# Mutating a nanobody against a ribonuclease P protein

The target was the ribonuclease P protein component from an unclassified Oleiphilus.

Target sequence: MTETSDKTFPKSIRLLNAKDYSEVFSSVDIKISTQFFLCLARKRHDTNPRLGIIVAKKNVRLAVNRNRVKRLLRESFRHHKQDIPSYDIVLLAKHSSNQAEAEKISKELQYVWRKLKQKAKS

Starting nanobody, numbered sequentially along the chain: QVQLQESGGGLVQAGGSLRLSCAASGSIGIILDEGWYRQAPGKEREFVAAITIGGPPDYADSVKGRFTISRDNAKNTVYLQMNSLKPEDTAVYYCAVSAFGEYLMDYWGQGTQVTVSS

Co-folded model of the target and the binder:
């Protein structure tokens, strides 16, 4: 019963390797900067959006806090996926996310998804 | 491997200015986040300033308006211009970089001493 631990965040909606991340970094179509996050997005041609998460140890020192930030990001992405345009998306956590309240993080992520949808239509 | 080399520290009187430099060398991936931290004797290391790839600079409240972080991409160097220095700015200043190659790596410099006399 545990071999499917990725059911809510399957590989089809994740950036999987260094090349996936590097391609976003090399050609950013949309950039959104907030208090807690930098969102870099590159247009995809045919499928659902994908998410890559970067939480550097120098920005979020304790592993429990890094895992908390990652969980909040994955949940927000999964919850809003139907409204997120087909982009490869990197979310980079800034140092300010380290002690941010979960409610504030979640509200800011809703803003990020809304802004991404708006910019994708332009 | 990335090597970070800090310079520009020293002794300065209150109200003075210093510019710190951090030059990155070696096989660095994509620099995602670079910044400055400081540690005074007997205190924890604290955030000073950072600049993320493609984003605006960010500053600790205690240095806003006095310090400016900037980058020279041609020299692969980040700078911290410190103006209106105060004795409480006295610390060892560390350059820190997060870079993405095959995976995410954090790099730290050895530190440079800044001493502000009253």
């Amino acid at each position: 019963m545990t071999e499917t631990s990725d059911k809510t965040f399957p590989k089809s909606i994740r950036l999987l390797n260094a090349k996936d991340y590097s391609e976003v970094f090399s050609s950013v179509d949309i950039k959104i900067s907030t208090q807690f996050f930098l969102c870099l997005a590159r247009k995809r041609h045919d499928t659902n959006p994908r998410l890559g998460i970067i939480v550097a140890k120098k920005n979020v020192r304790l592993a429990v806090n890094r895992n908390r930030v990652k969980r909040l990001l994955r949940e927000s992405f999964r919850h809003h996926k139907q409204d997120i345009p087909s982009y490869d998306i990197v979310l980079l956590a800034k140092h300010s996310s380290n002690q941010a309240e979960a409610e504030k993080i979640s509200k800011e992520l809703q803003y990020v998804w809304r802004k991404l949808k708006q910019k994708a239509k332009s | 491997q990335v090597q970070l080399q800090e310079s520009g520290g020293g002794l300065v009187q209150a109200g003075g200015s210093l510019r710190l430099s951090c030059a990155a060398s070696g096989s660095i991936g994509i620099i995602l986040d670079e910044g400055w931290y400081r540690q005074a004797p007997g205190k924890e290391r604290e955030f000073v300033a950072a600049i993320t790839i493609g984003g605006p600079p960010d500053y600790a409240d205690s240095v806003k308006g006095r310090f400016t972080i900037s980058r020279d991409n041609a020299k692969n160097t980040v700078y911290l211009q410190m103006n209106s220095l105060k004795p409480e700015d006295t610390a060892v200043y560390y350059c820190a970089v997060s870079a993405f190659g095959e995976y995410l790596m954090d790099y730290w410099g050895q530190g440079t001493q800044v001493t502000v006399s009253s």

All structures and binding outcomes described here were computed predictions, not measurements.

## 1. F100L

F100L, in CDR3, was predicted to be neutral, so the starting design remained the reference, the best design so far. Phe100 had rested against the target's Ala18, Tyr21 and Phe25, whereas leucine kept only Tyr21. The contacts did not explain why this loss was tolerated.

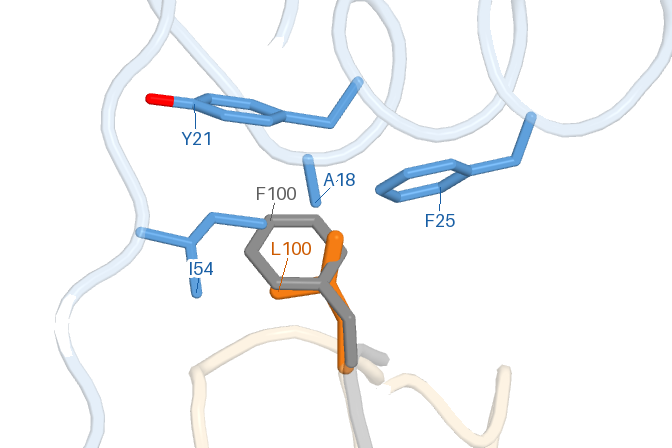
F100L, with the old side chain in gray, the new one in orange, and target residues Ala18, Tyr21, Phe25 and Ile54 in blue. These views use one predicted model apiece and draw its polar contacts as dashes; the discussion ignores those that don't recur across predictions.

## 2. L104R

With L104R in CDR3, predicted affinity fell sharply, and the mutation was dropped. Leu104 had covered the target's Ile54 and Ala56, but arginine retained only Ala56. A charged side chain probably suited this nonpolar patch poorly.

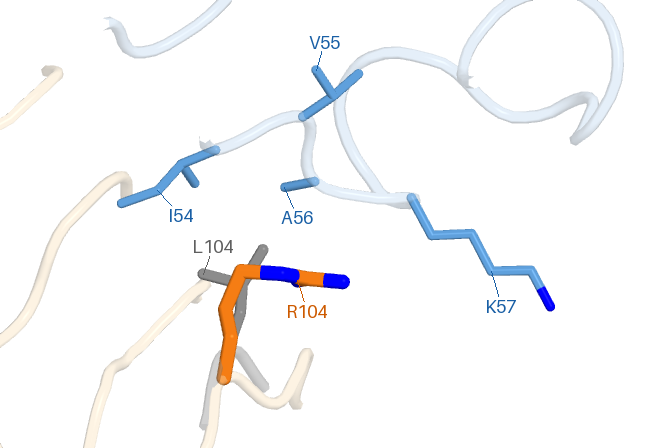
L104R beside target residues Ile54, Val55, Ala56 and Lys57.

## 3. I30T, V97P and L104K

Together, I30T, V97P and L104K scored far below the reference and were discarded. The variant could not be placed reliably on the target, leaving its contacts unknown. Lysine again put a charge at binder position 104, and proline may have distorted the base of CDR3, but no mutation could be blamed individually.

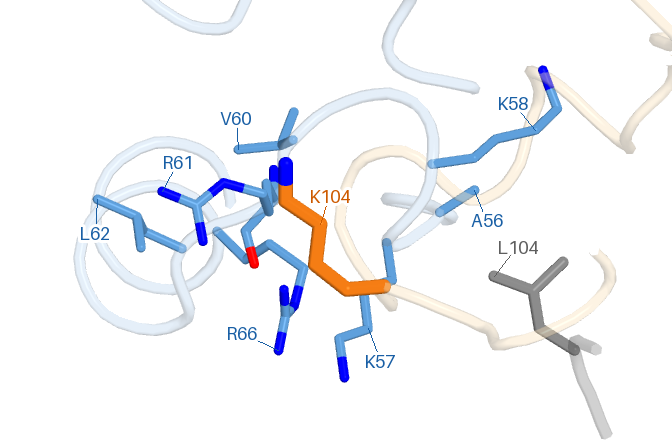
L104K, with the variant laid onto the earlier design's pose, near target residues Ala56, Lys57 and Lys58.

## 4. I30R and D33E

The CDR1 pair I30R and D33E raised predicted affinity and gave a new reference. Arg30 stayed against the target's Phe25 but lost isoleucine's contact with Ser22. Glu33, like aspartate, formed a salt bridge with target Lys58 and a hydrogen bond to Asn59. The binder's Tyr37 now lay against that lysine, while its Ser98 drew away. The longer acid may have fitted better, though the contacts offered no clear explanation.

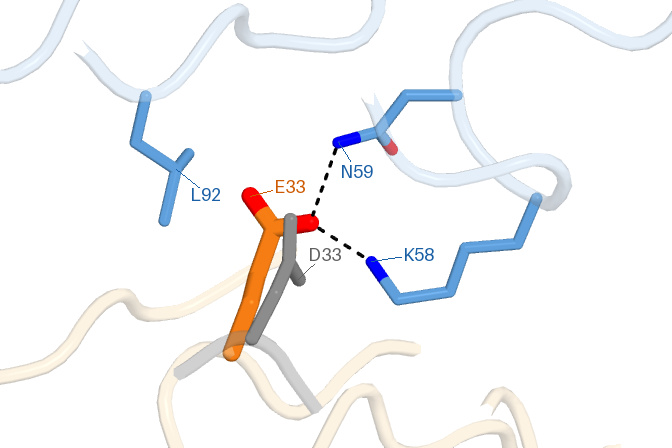
D33E with target residues Lys58, Asn59 and Leu92.

## 5. T52L, G101R and D106E

T52L, G101R and D106E were jointly predicted to be beneficial and were carried forward. In CDR2, Thr52 had only grazed the target, whereas Leu52 settled against its Leu38 and Lys94. Binder position 101 remained peripheral. Glu106 preserved the hydrogen bonds to the backbone of target Lys57 and Lys58, and lay along Ala56 and Lys57 instead of Lys58.

Better packing may have outweighed the loss of a hydrogen bond from binder Tyr37 and a salt bridge between binder Asp58 and target Lys94.

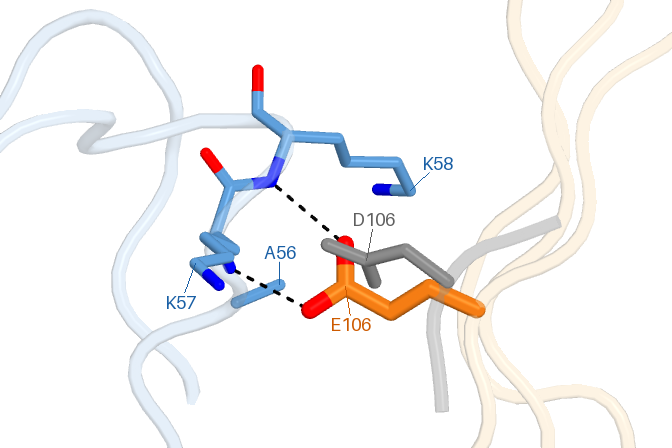
D106E alongside target residues Ala56, Lys57 and Lys58.

## 6. I53L and D58T

Predicted affinity fell with I53L and D58T in CDR2, and neither was kept. Leu53 met the target's Leu40 more closely than isoleucine had, while Thr58, like aspartate, only brushed target Lys94. Removing a negative charge near that lysine may have hurt, but the contacts showed no obvious loss.

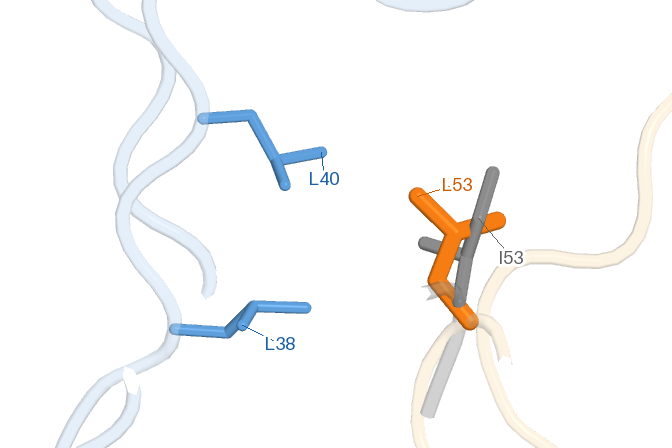
I53L next to target residues Leu38 and Leu40.

## 7. L32W and E33N

L32W with E33N was predicted to be strongly deleterious, so the reference stood. No dependable model of the complex emerged. Leu32 had nestled against the target's Phe25 and Leu92, where tryptophan may have been too bulky. Neutral asparagine also could not replace the salt bridge from Glu33 to target Lys58. Either mutation might have been responsible.

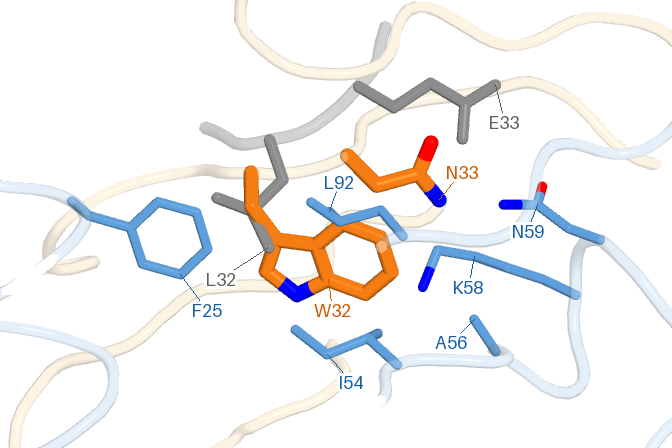
L32W and E33N among target residues Phe25, Lys58, Asn59 and Leu92.

## 8. P56V

P56V, in CDR2, scored above the reference and was adopted. Proline had only skimmed the target's Ser33, but valine made close contact with Lys31 and Leu38. Elsewhere, the binder's Leu32 reached target Ile54, its Ile53 reached target Phe25, and its Tyr37 hydrogen-bonded to target Lys58. Replacing the rigid proline plausibly let the loop seat better while adding nonpolar contact.

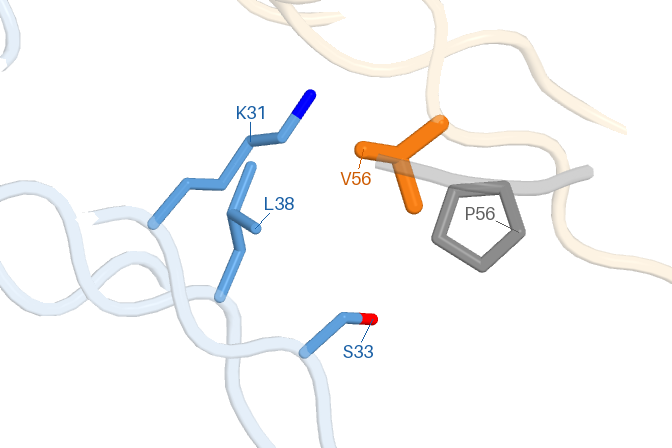
P56V with target residues Lys31, Ser33 and Leu38.

## 9. F100I and E106G

F100I and E106G brought a large fall in predicted affinity and were rejected. Ile100 held the target's Tyr21 and Phe25 but lost Ala18 and Ile54. Gly106 gave up all of glutamate's packing and hydrogen bonds, and binder Leu104 slipped off target Ile54 and Ala56. Since position 100 had tolerated leucine in step 1, E106G seemed the likelier cause, although it was not tested alone.

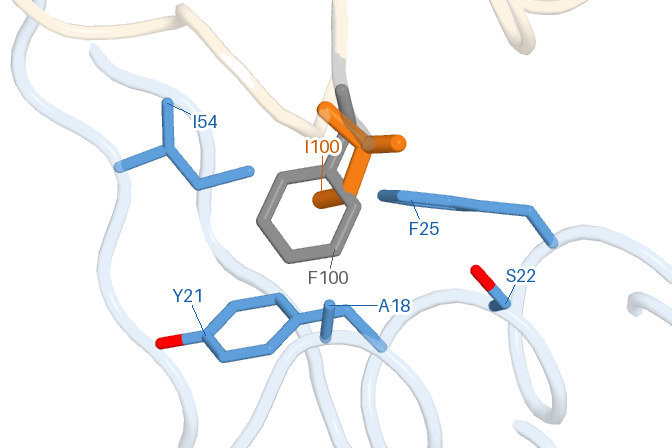
F100I facing target residues Ala18, Tyr21, Phe25 and Ile54.

## 10. V56N

V56N scored below the reference, and valine stayed. Asparagine made no lasting contact, abandoning the target's Lys31 and Leu38, and the binder's Leu32 and Phe100 both lost target Ile54. Together with step 8, this suggested that the site favored a nonpolar side chain without proline's constraints.

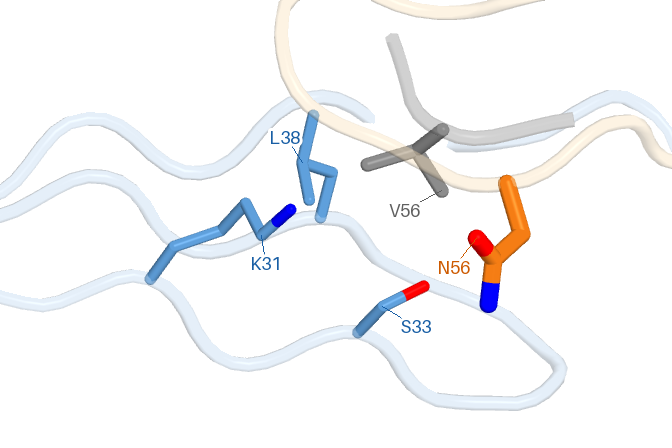
V56N near target residues Lys31, Ser33 and Leu38.

## 11. R101H

R101H left predicted affinity essentially unchanged and was not retained. Both side chains merely brushed the target's Ala18 and Ser22, suggesting that arginine's charge contributed little here.

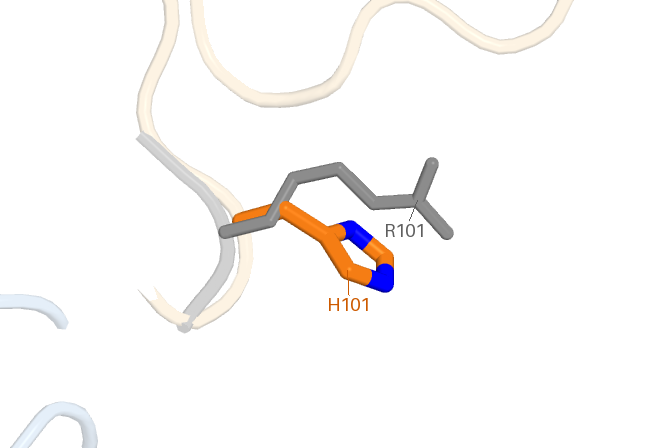
R101H, with no target residue close enough to be drawn.

## 12. L52S, S98T and L104T

Predicted affinity dropped steeply with L52S, S98T and L104T, and all were set aside. Ser52 lost leucine's close fit against the target's Leu38 and Lys94, while Thr104 left Ala56 and scarcely reached Ile54. Thr98 gained contact with target Ala56, apparently too little to offset exchanging two leucines for small polar residues.

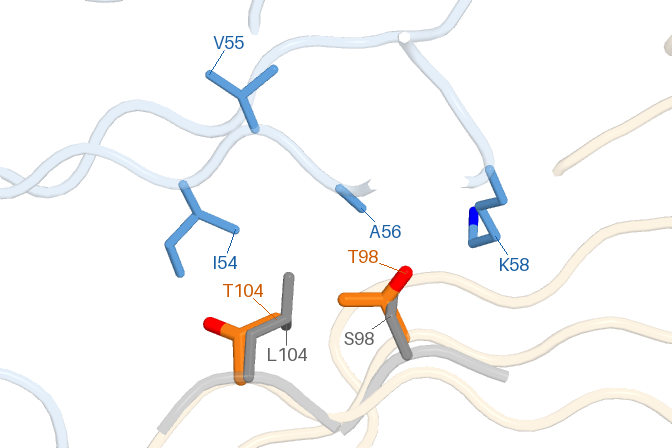
L104T and S98T with target residues Ile54, Val55, Ala56 and Lys58.

## 13. E102G

The CDR3 mutation E102G scored level with the reference, which was kept. Glutamate and glycine both sat at the fringe of the interface, near target Ala18. Binder Phe100 lost its contact with target Ile54 at no evident cost.

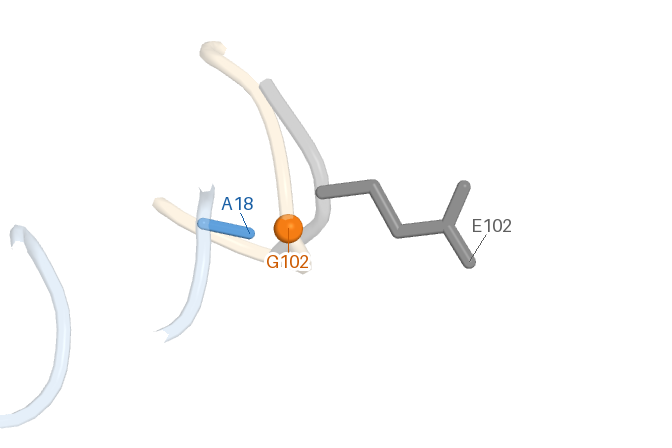
E102G beside target residue Ala18.

## 14. D58K and F100L

Combining D58K with F100L was predicted to be highly deleterious, and the pair was discarded. Leu100 kept the target's Ala18, Tyr21 and Phe25, losing only Ile54. The binder's new Lys58 pressed against target Lys94, which aspartate had only approached. Repulsion between the lysines was a plausible cause, consistent with step 6 and with the neutrality of F100L alone, albeit in an earlier background.

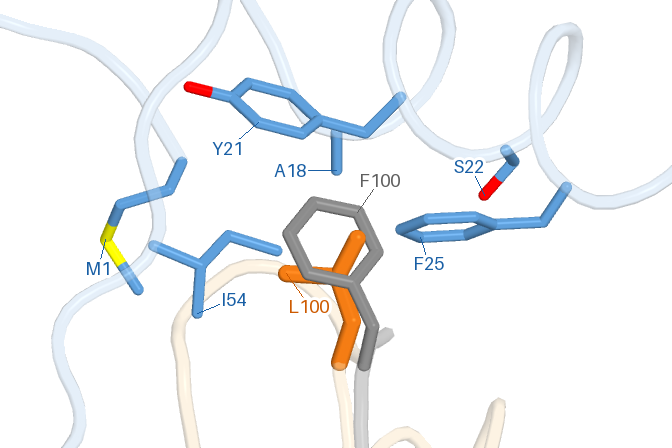
F100L among target residues Ala18, Tyr21, Phe25 and Ile54.

## 15. R30K

R30K was predicted to be neutral, and arginine remained. Lysine preserved the positive charge and the contact with target Phe25 but lost Ser26, which therefore appeared dispensable.

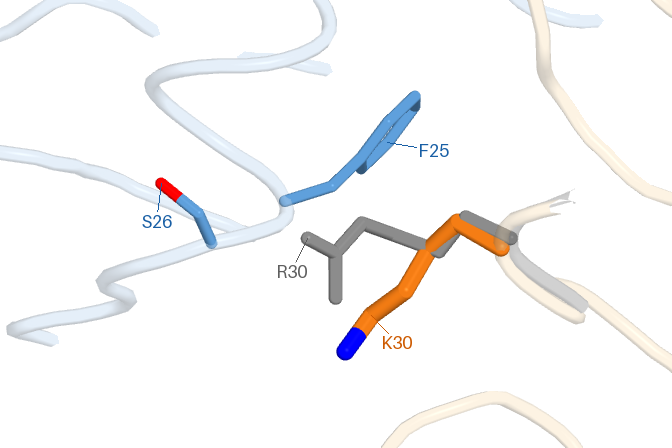
R30K next to target residues Phe25 and Ser26.

## 16. L52F

Predicted affinity held steady with L52F, leaving the reference unchanged. Phenylalanine lay against the target's Leu38 and Lys94 just as leucine had, suggesting that either large nonpolar side chain could serve.

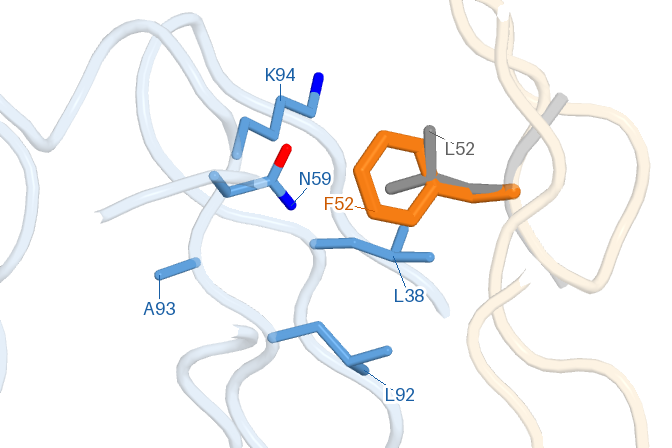
L52F with target residues Leu38, Leu92 and Lys94.

## The final design and what the predictions favored

The best design was the reference from step 8, carrying I30R, D33E, T52L, P56V, G101R and D106E. It scored far above the start, and its interface was predicted with confidence.

Final sequence: QVQLQESGGGLVQAGGSLRLSCAASGSIGRILEEGWYRQAPGKEREFVAAILIGGVPDYADSVKGRFTISRDNAKNTVYLQMNSLKPEDTAVYYCAVSAFREYLMEYWGQGTQVTVSS

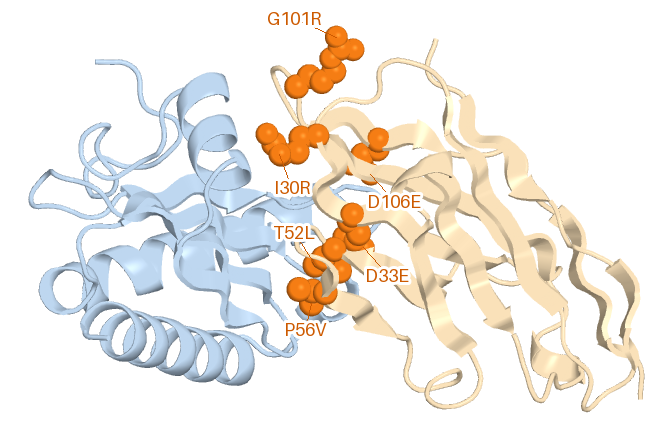
The final complex, with the target in pale blue, the binder in pale orange and side chains that differ from the start as orange spheres.

The predictions favored nonpolar side chains over two parts of the target. The binder's Leu32, Phe100 and Leu104 covered the surface formed by target Tyr21, Phe25, Ile54 and Ala56. In CDR2, Leu52, Ile53 and Val56 covered the area around target Leu38 and Leu40. Valine at position 56 was the only gain traced to a single mutation, and position 52 accepted phenylalanine as well as leucine.

At the target's lysine-rich loop, the predictions favored acidic partners: binder Glu33 for a salt bridge to Lys58, and binder Glu106 for hydrogen bonds to the loop's backbone. The framework residues Tyr37 and Trp108 flanked the same lysine.

Binder positions 30, 101 and 102 tolerated the single substitutions tried. The predictions argued against a positive charge at binder position 104 and asparagine at 56. With less certainty, because the mutations came in groups, they also disfavored small polar residues at 52 and 104, tryptophan at 32, proline at 97, and removing the acids at 33, 58 or 106.